The starting design is a 70-residue minibinder made of two helices joined by a long, proline-rich loop. Its target is a tRNA ligase phosphodiesterase domain-containing protein from a flowering plant.

Target sequence: MVIVPVVTHNEIKSLLPVIKQLCEKDPKIKAFFEDKDLQSKAHVTLAHKGAHGVAAVAKYGEYLKRDVPVGLTSLLFSDKVAALEASLGSVDGETISSKNEWPHVTIWTAPGVPPKEANTLPELVSEGKAIRINIIPAFTISGTLEFY

Starting design: SLSEDEQDERAWPKVAAWLRKNGLLPPGPEPDDPDAPPPEPPPAKNMTWKPKDFGGDPAAAALMRKILGQ

Backbone model:
Amino acid sequence: MVIVPVVTHNEIKSLLPVIKQLCEKDPKIKAFFEDKDLQSKAHVTLAHKGAHGVAAVAKYGEYLKRDVPVGLTSLLFSDKVAALEASLGSVDGETISSKNEWPHVTIWTAPGVPPKEANTLPELVSEGKAIRINIIPAFTISGTLEFY
Amino acid sequence: SLSEDEQDERAWPKVAAWLRKNGLLPPGPEPDDPDAPPPEPPPAKNMTWKPKDFGGDPAAAALMRKILGQ
């Protein structure tokens, strides 16, 4: 059973400039994404009731419906999943933090691959089994904090 | 006695039902995958609650106070 405070972005379209810039810099990135259906909505999971408990999720209620800045700092991908590394900004001078060790926006999964597979990407990069491309300067989007 | 975390866990079903009724939590079962794309929530209807909304259950009121600050 899962309740997540999520920074939700309505459409992947605001991410298209970031992806386009990456594709222009590296033909391997362009080839990788050329024939993939990217997810139509973006979200960053901040906490998960099953993993972090109700109390951790409830504390995000203070920011419910608030806009949260999200910095996209890297693209990571394997043959199964692709995600953008996320750095959460501040609301009213308080930095919003995620209970996940690696906050991210999943943008693609291969057929039959569960979304949580994105969490394997940092380890896969360290093992040489996935690719990391830094986004410099980081691309900032805005999400709305919601419960699901 | 139960810890605060255990009280919150036990109070959650009543608080979740209220949040769903008022458009602050989507209807339907909660997903098992923490990264699953969230469904679109309905527009919020009411963000004001009263302790009587939970039948006088003090743990549910305490949890809702943490969430909405009222």
């Amino acid at each position: 059973m899962v309740i997540v405070p999520v920074v939700t972005h309505n459409e992947i379209k605001s991410l298209l400039p970031v992806i386009k810039q990456l594709c222009e810099k590296d033909p391997k990135i362009k080839a990788f994404f050329e024939d993939k259906d990217l997810q139509s909505k973006a979200h960053v999971t901040l906490a998960h009731k099953g993993a972090h408990g109700v109390a951790a999720v409830a504390k995000y209620g203070e920011y419910l419906k608030r806009d949260v800045p999200v910095g996209l700092t890297s693209l990571l991908f394997s043959d199964k999943v692709a995600a953008l590394e996320a750095s959460l900004g501040s609301v009213d001078g308080e930095t919003i933090s995620s209970k996940n060790e690696w906050p991210h926006v999943t943008i693609w999964t291969a057929p039959g691959v569960p979304p949580k597979e994105a969490n394997t990407l940092p380890e896969l990069v360290s093992e040489g089994k996935a690719i990391r491309i830094n986004i410099i300067p980081a691309f900032t989007i805005s999400g709305t904090l919601e419960f699901y | 006695s139960l810890s605060e975390d255990e009280q919150d866990e036990r109070a959650w079903p009543k608080v979740a039902a209220w949040l769903r009724k008022n458009g602050l939590l989507p209807p339907g079962p909660e997903p098992d995958d923490p990264d699953a794309p969230p469904p679109e929530p309905p527009p919020a209807k009411n963000m004001t609650w009263k302790p009587k909304d939970f039948g006088g259950d003090p743990a549910a009121a305490a949890l809702m106070r943490k969430i909405l600050g009222q």

The first helix gathers Asp8, Glu9 and Trp12 around the target's Val54, while the second lays Leu63 on that valine and Ile67 on the target's Ala58 and Phe147. The loop runs past both ends of the target chain, and its Asp35 hydrogen bonds with the target's His104 and Asn119.

All structures and binding changes here are computed, and none has been confirmed by measurement. Each step edits the parent sequence, the best design up to that point, and is compared with it.

The first step, L63W, is predicted to be deleterious. Leu63 in the second helix rests against the target's Val54, and with tryptophan there the binder has no reliable placement. The large ring may be too bulky for the space, and leucine stays.

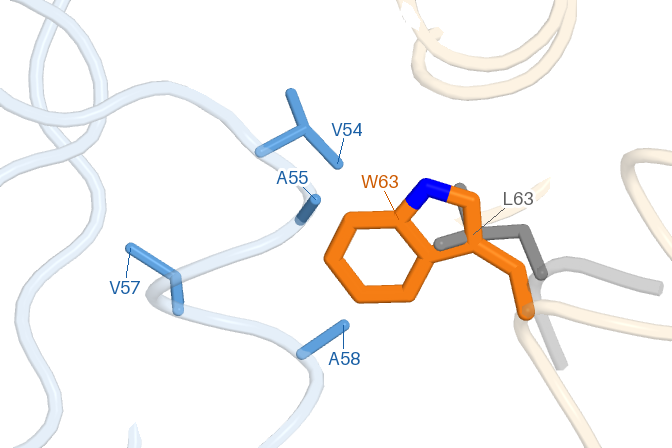
L63W near the target's Val54 and Ala58, with the variant overlaid on the parent's pose (old side chain gray, new one orange, target residues blue). Throughout, dashed lines are the polar contacts of just the one model drawn; only those that persist from model to model count as bonds in the text.

Next come P41K and A44Y in the loop, and predicted affinity is higher. The binder's new Lys41 keeps the proline's contact with the target's Tyr148 and adds a salt bridge to its Glu146. Tyr44 lies against the target's Leu64 and Lys65, whereas alanine only grazed the lysine. Either the charge pair or the added surface could explain the gain, and both edits enter the parent sequence.

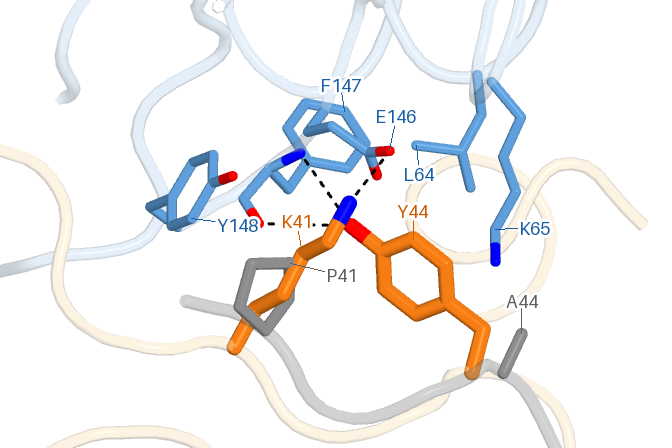
P41K and A44Y with the target's Leu64, Lys65, Glu146, Phe147 and Tyr148.

Y44R with I67K is predicted to destabilize the complex severely. No dependable pose remains, and the pair is dropped. Arginine replaces the ring beside the target's Lys65, where like charges could repel. Lysine at 67 brings a charge to the target's nonpolar Ile3, Ala58 and Phe147, where burying it would be costly. Either could be responsible.

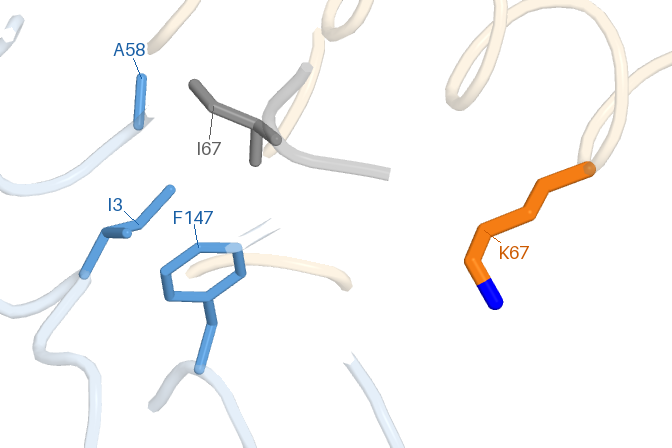
I67K by the target's Ile3, Ala58 and Phe147, with the variant overlaid on the parent's pose.

Combining P34T and K66N gives much lower predicted affinity. In the parent, the loop's Pro34 touches the target's His48 and makes a backbone hydrogen bond to Thr45, while Lys66 in the second helix leans on the target's Ala58. The variant cannot be placed with confidence. Losing proline may loosen the loop, and asparagine is a poor helix former, but the two effects cannot be separated.

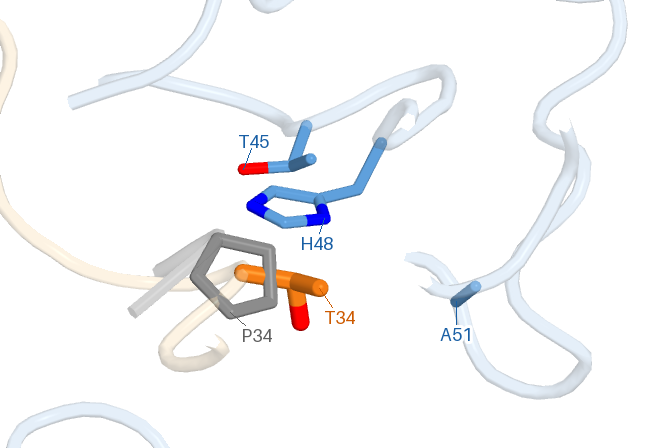
P34T beside the target's Thr45, His48 and Ala51.

The pairing of E9W and D35E is predicted to be strongly deleterious. Glu9 hydrogen bonds to the backbone of the target's Val54, which tryptophan cannot do in the same way. Asp35 bonds to the target's His104 and Asn119, and glutamate pushes that carboxylate one carbon farther out. With both polar sites altered, the binding mode becomes uncertain, and neither edit is kept.

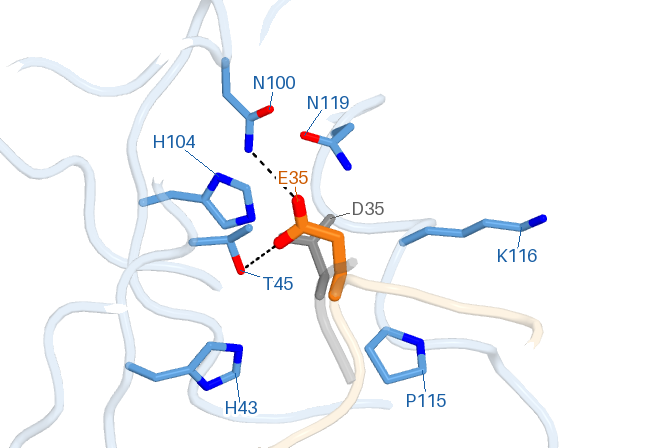
D35E among the target's His43, Thr45, Asn100, His104 and Asn119.

With L68I, predicted affinity is lower. Both side chains merely brush the target's Leu64, and the binder's Asp35 even gains a hydrogen bond to the target's Thr45, so the contacts do not explain the loss. Isoleucine's branching near the backbone may suit the helix less well. Leucine stays.

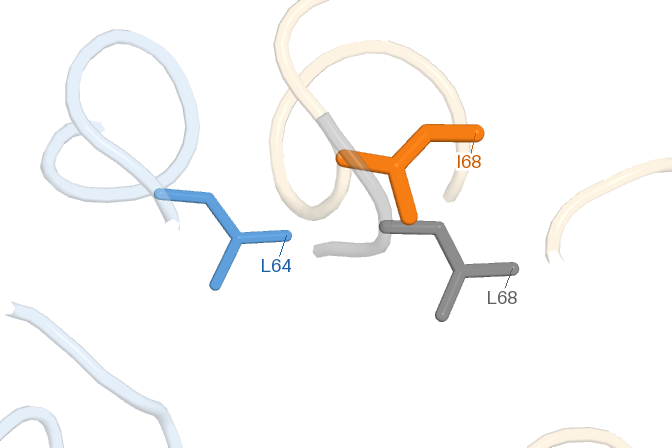
L68I next to the target's Leu64.

D32N together with K66H is predicted to destabilize the complex greatly, and leaves no trustworthy pose. The loop's Asp32 has no lasting contact with the target, while histidine replaces the flexible lysine that lay on the target's Ala58. Suspicion falls on position 66, though the loop's lost charge could also matter. Both edits are discarded.

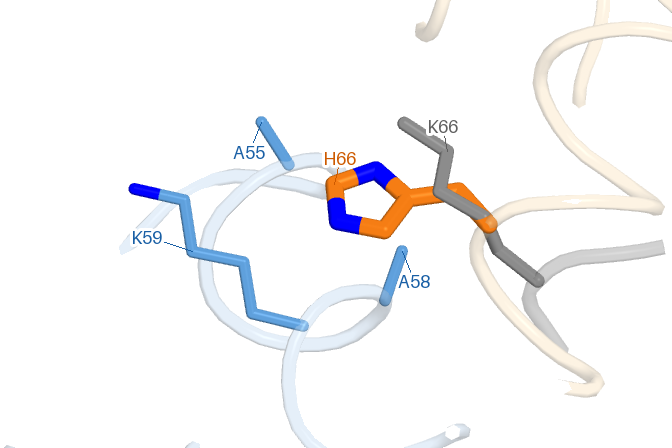
K66H near the target's Ala55, Ala58 and Lys59.

The next step is I67M, and it is predicted to be strongly beneficial. Methionine keeps the second helix against the target's Ala58 and Phe147 but gives up isoleucine's contact with Ile3. Meanwhile the binder's Leu25 settles onto the target's Phe147 and Tyr148, and Pro26 onto Tyr148. A flexible, unbranched hydrophobe plausibly fits this patch better and lets the nearby loop close in. Met67 joins the parent sequence.

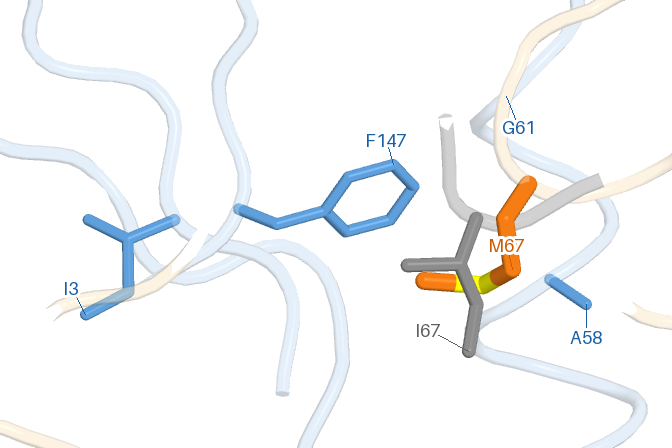
I67M with the target's Ile3, Ala58, Gly61 and Phe147.

E9Y sends predicted affinity sharply lower. The glutamate's hydrogen bond to the backbone of the target's Val54 is given up, and no credible pose emerges. An exposed backbone NH is a natural partner for a carboxylate, and a bulky ring is probably a poor substitute. This suggests that tryptophan here could have been enough to account for the earlier E9W and D35E result. Glu9 remains.

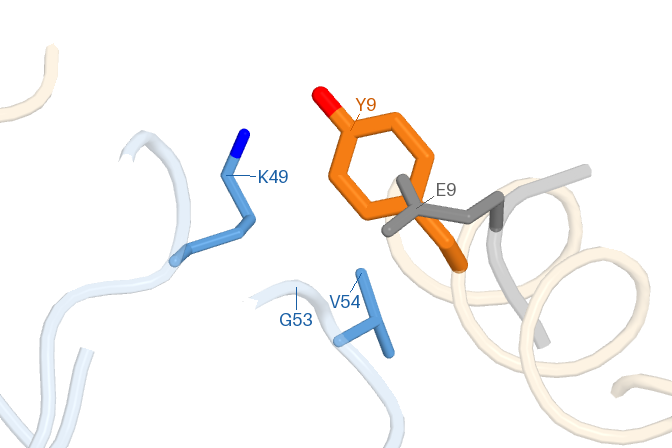
E9Y by the target's Lys49, Gly53 and Val54, with the variant overlaid on the parent's pose.

Reversing a loop charge with E40R is predicted to be deleterious. Glu40 forms a salt bridge with the target's Lys41, whereas arginine only skims that lysine and Tyr148. The bridge from the binder's Glu30 to the target's Lys49 also goes. Trading attraction for repulsion is the simplest explanation, so glutamate is retained.

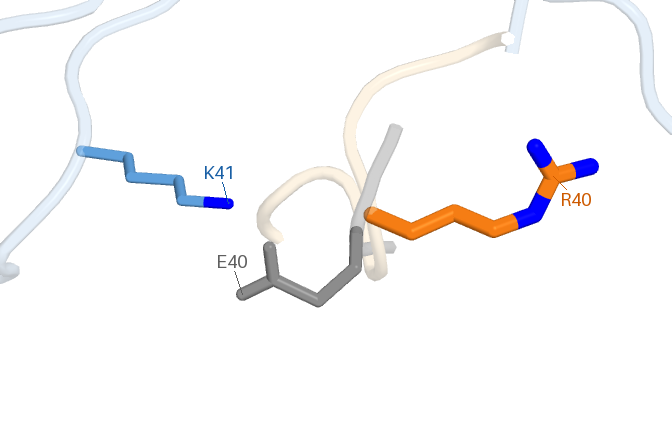
E40R and the target's Lys41.

In the first helix, D8L is predicted to be neutral. The contact shifts from the target's Val54 to its neighbor Ala55, apparently exchanging one modest interaction for another. The acid seems dispensable here, but leucine offers no clear advantage and is not adopted.

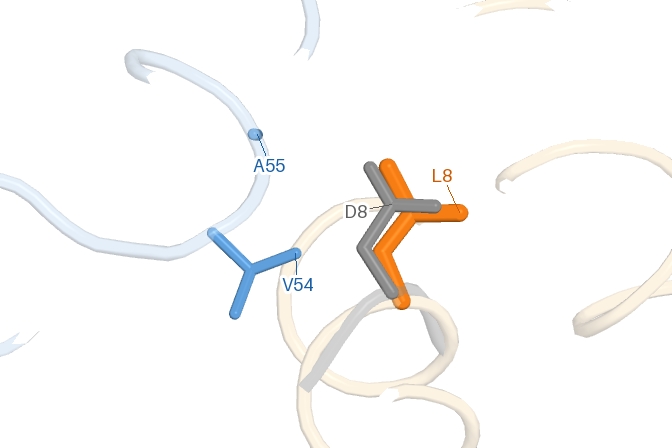
D8L beside the target's Val54 and Ala55.

D35E returns alongside Y44F, and the pair is predicted to destabilize the complex. Glu35 hydrogen bonds to the target's Thr45 and Asn100 in place of Asn119, and the binder's Pro34 loses its backbone bond to Thr45. Phe44 leaves the target's Lys65 for Ile3 and Phe147. The longer acid can evidently be accommodated, but one or both rearrangements seem to carry a cost. The parent is unchanged.

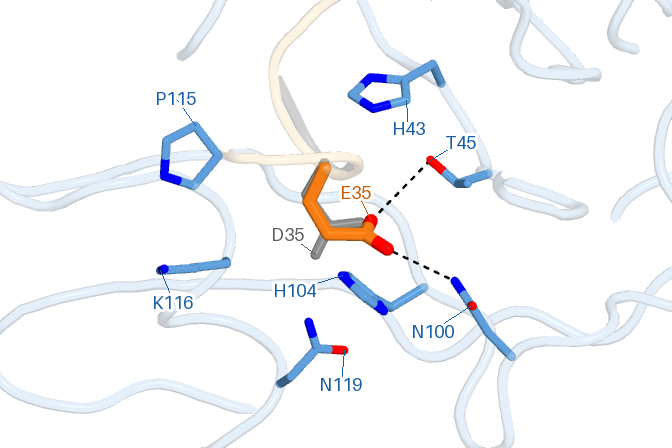
D35E with the target's His43, Thr45, Asn100, His104 and Asn119.

For E40D with K66P, predicted affinity is far lower. Asp40 preserves the salt bridge to the target's Lys41. Pro66 meets the target's Lys59, where lysine had lightly touched Ala58, Gly61 and Glu62, and the binder's Glu9 loses its hold on the target's Val54. Proline disrupts helices, making it the likelier cause, although it is not tested alone. Neither edit goes forward.

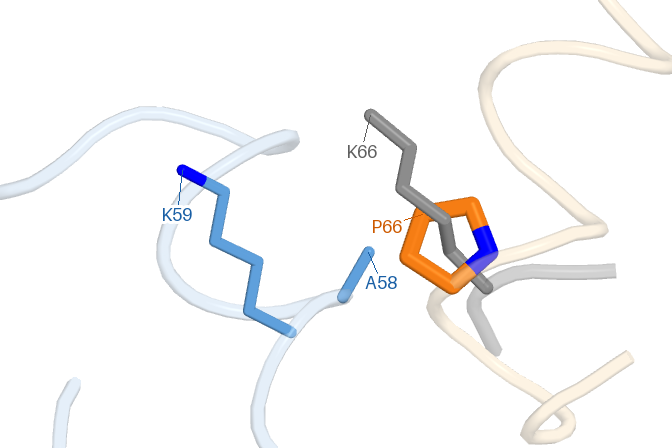
K66P near the target's Ala58 and Lys59.

D5L plus P34V is predicted to be deleterious. In the first helix, Leu5 makes less contact with the target's Ala55 than aspartate did. Val34 keeps both the backbone bond to the target's Thr45 and the contact with His48, so those do not require proline. The cost might lie in loop flexibility or in the looser contact at position 5, and both edits are set aside.

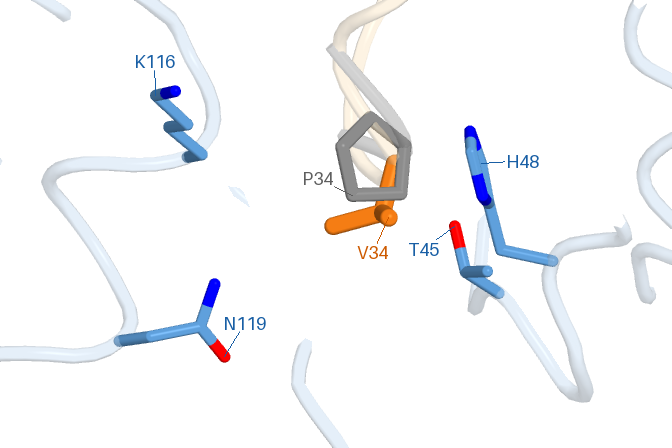
P34V with the target's Thr45, His48, Lys116 and Asn119.

A36T leaves predicted affinity about the same. The loop loses alanine's backbone hydrogen bond to the target's His43, and threonine sits only loosely against His43 and Pro115. A new contact between the binder's Pro37 and the target's Pro115 may compensate. Alanine stays.

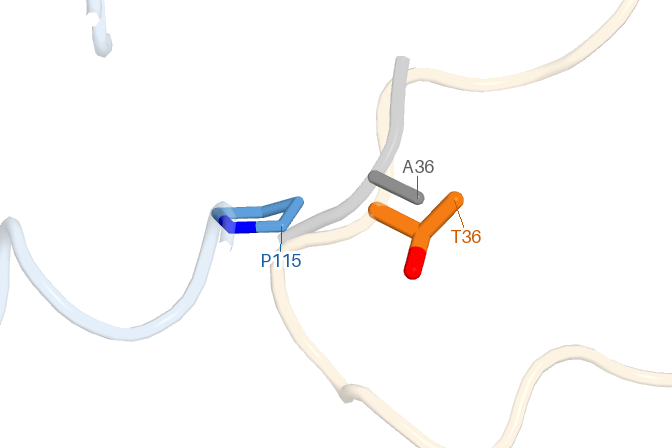
A36T next to the target's Pro115.

Together, P26Y and K41D are predicted to be highly deleterious. Tyr26 abandons the target's Tyr148 and only grazes Met1 and Val2, while Asp41 cannot form lysine's salt bridge with the target's Glu146. The binder's Leu25 also comes off the target's Phe147 and Tyr148. Both edits plausibly weaken the grip on the target's C-terminal strand, and neither is kept.

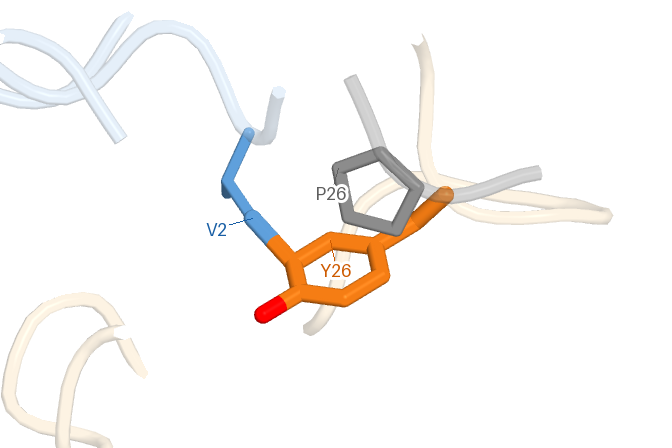
P26Y near the target's Val2, with the parent binder overlaid on the variant's pose.

P38L is predicted to stabilize the complex. Leucine retains proline's contacts with the target's His43 and Tyr148 and extends to Val6, probably covering nonpolar strand surface that the compact ring could not reach. Nearby, the binder's Asp35 regains a hydrogen bond to the target's His104, and the backbone bond to His43 passes from Asp35 to Pro34. Leu38 is carried forward.

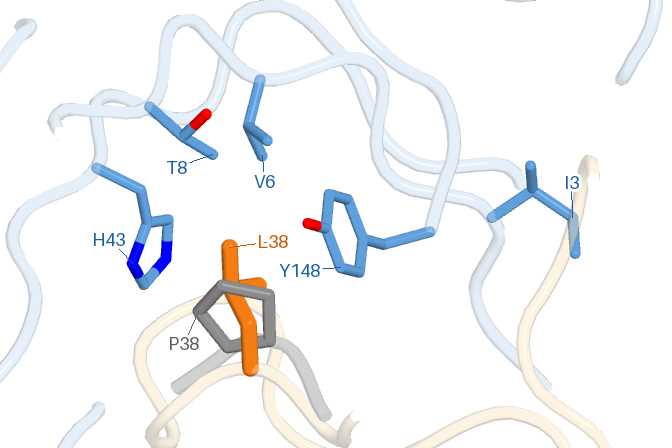
P38L among the target's Ile3, Val6, Thr8, His43 and Tyr148.

L19M with K66R is predicted to be neutral. In the first helix, Met19 reaches the target's Phe147, which leucine did not steadily touch, but the binder's Leu38 loses contact with the target's Val6. Arg66, like lysine, makes only glancing contact around the target's Ala58 and Glu62. A long, helix-friendly basic residue seems tolerated there, but the parent stands.

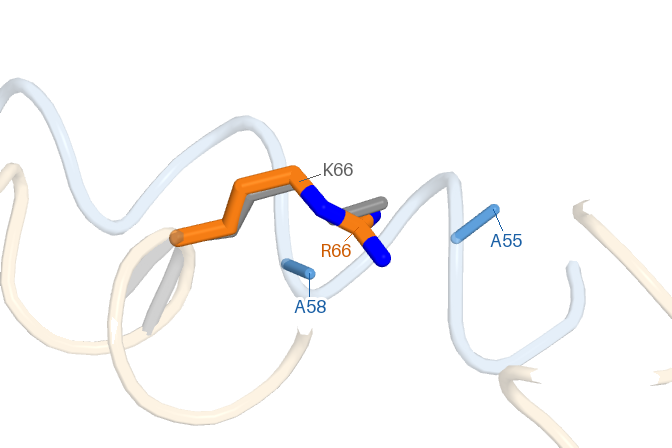
K66R beside the target's Ala55 and Ala58.

The best design overall carries P38L, P41K, A44Y and I67M. Its predicted affinity is much higher than that of the start, and its interface is modelled with confidence.

Final design: SLSEDEQDERAWPKVAAWLRKNGLLPPGPEPDDPDAPLPEKPPYKNMTWKPKDFGGDPAAAALMRKMLGQ

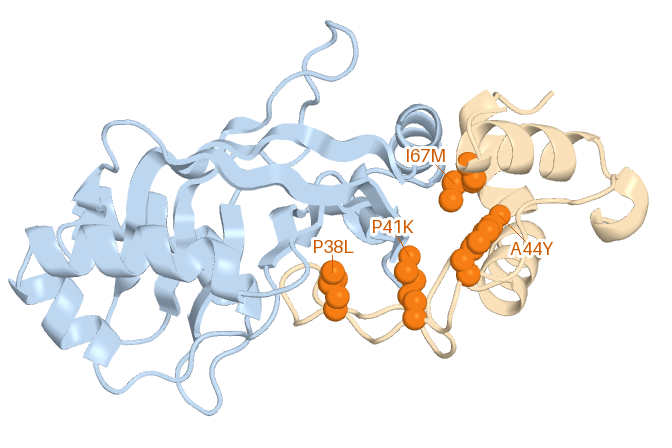
The whole final complex, with the target pale blue, the binder pale orange and the side chains that differ from the start as orange spheres.

For this target, the predictions favor well-fitted hydrophobic contacts supported by matched polar groups. Methionine at binder position 67 suits the target's Ala58 and Phe147, and leucine at 38 suits its Val6, His43 and Tyr148, with the binder's Leu25 and Pro26 covering the same C-terminal strand. The target's Val54 is best served by Trp12 and Leu63 against its side chain and Glu9 at its backbone.

In the loop, the favored pattern is an acid at 40 for the target's Lys41, a lysine at 41 for its Glu146, and Asp35 for its His104 and Asn119. Tyr44 arrives with the binder's Lys41 but makes no steady contact in the final model, so its own value is uncertain.

The predictions argue against large rings at binder positions 9 and 63, isoleucine at 68 and a positive charge at 40. On the less direct evidence of paired edits, they also discourage a charge at 67, an acid at 41, replacing Pro26 or Pro34, and putting asparagine, histidine or proline at 66.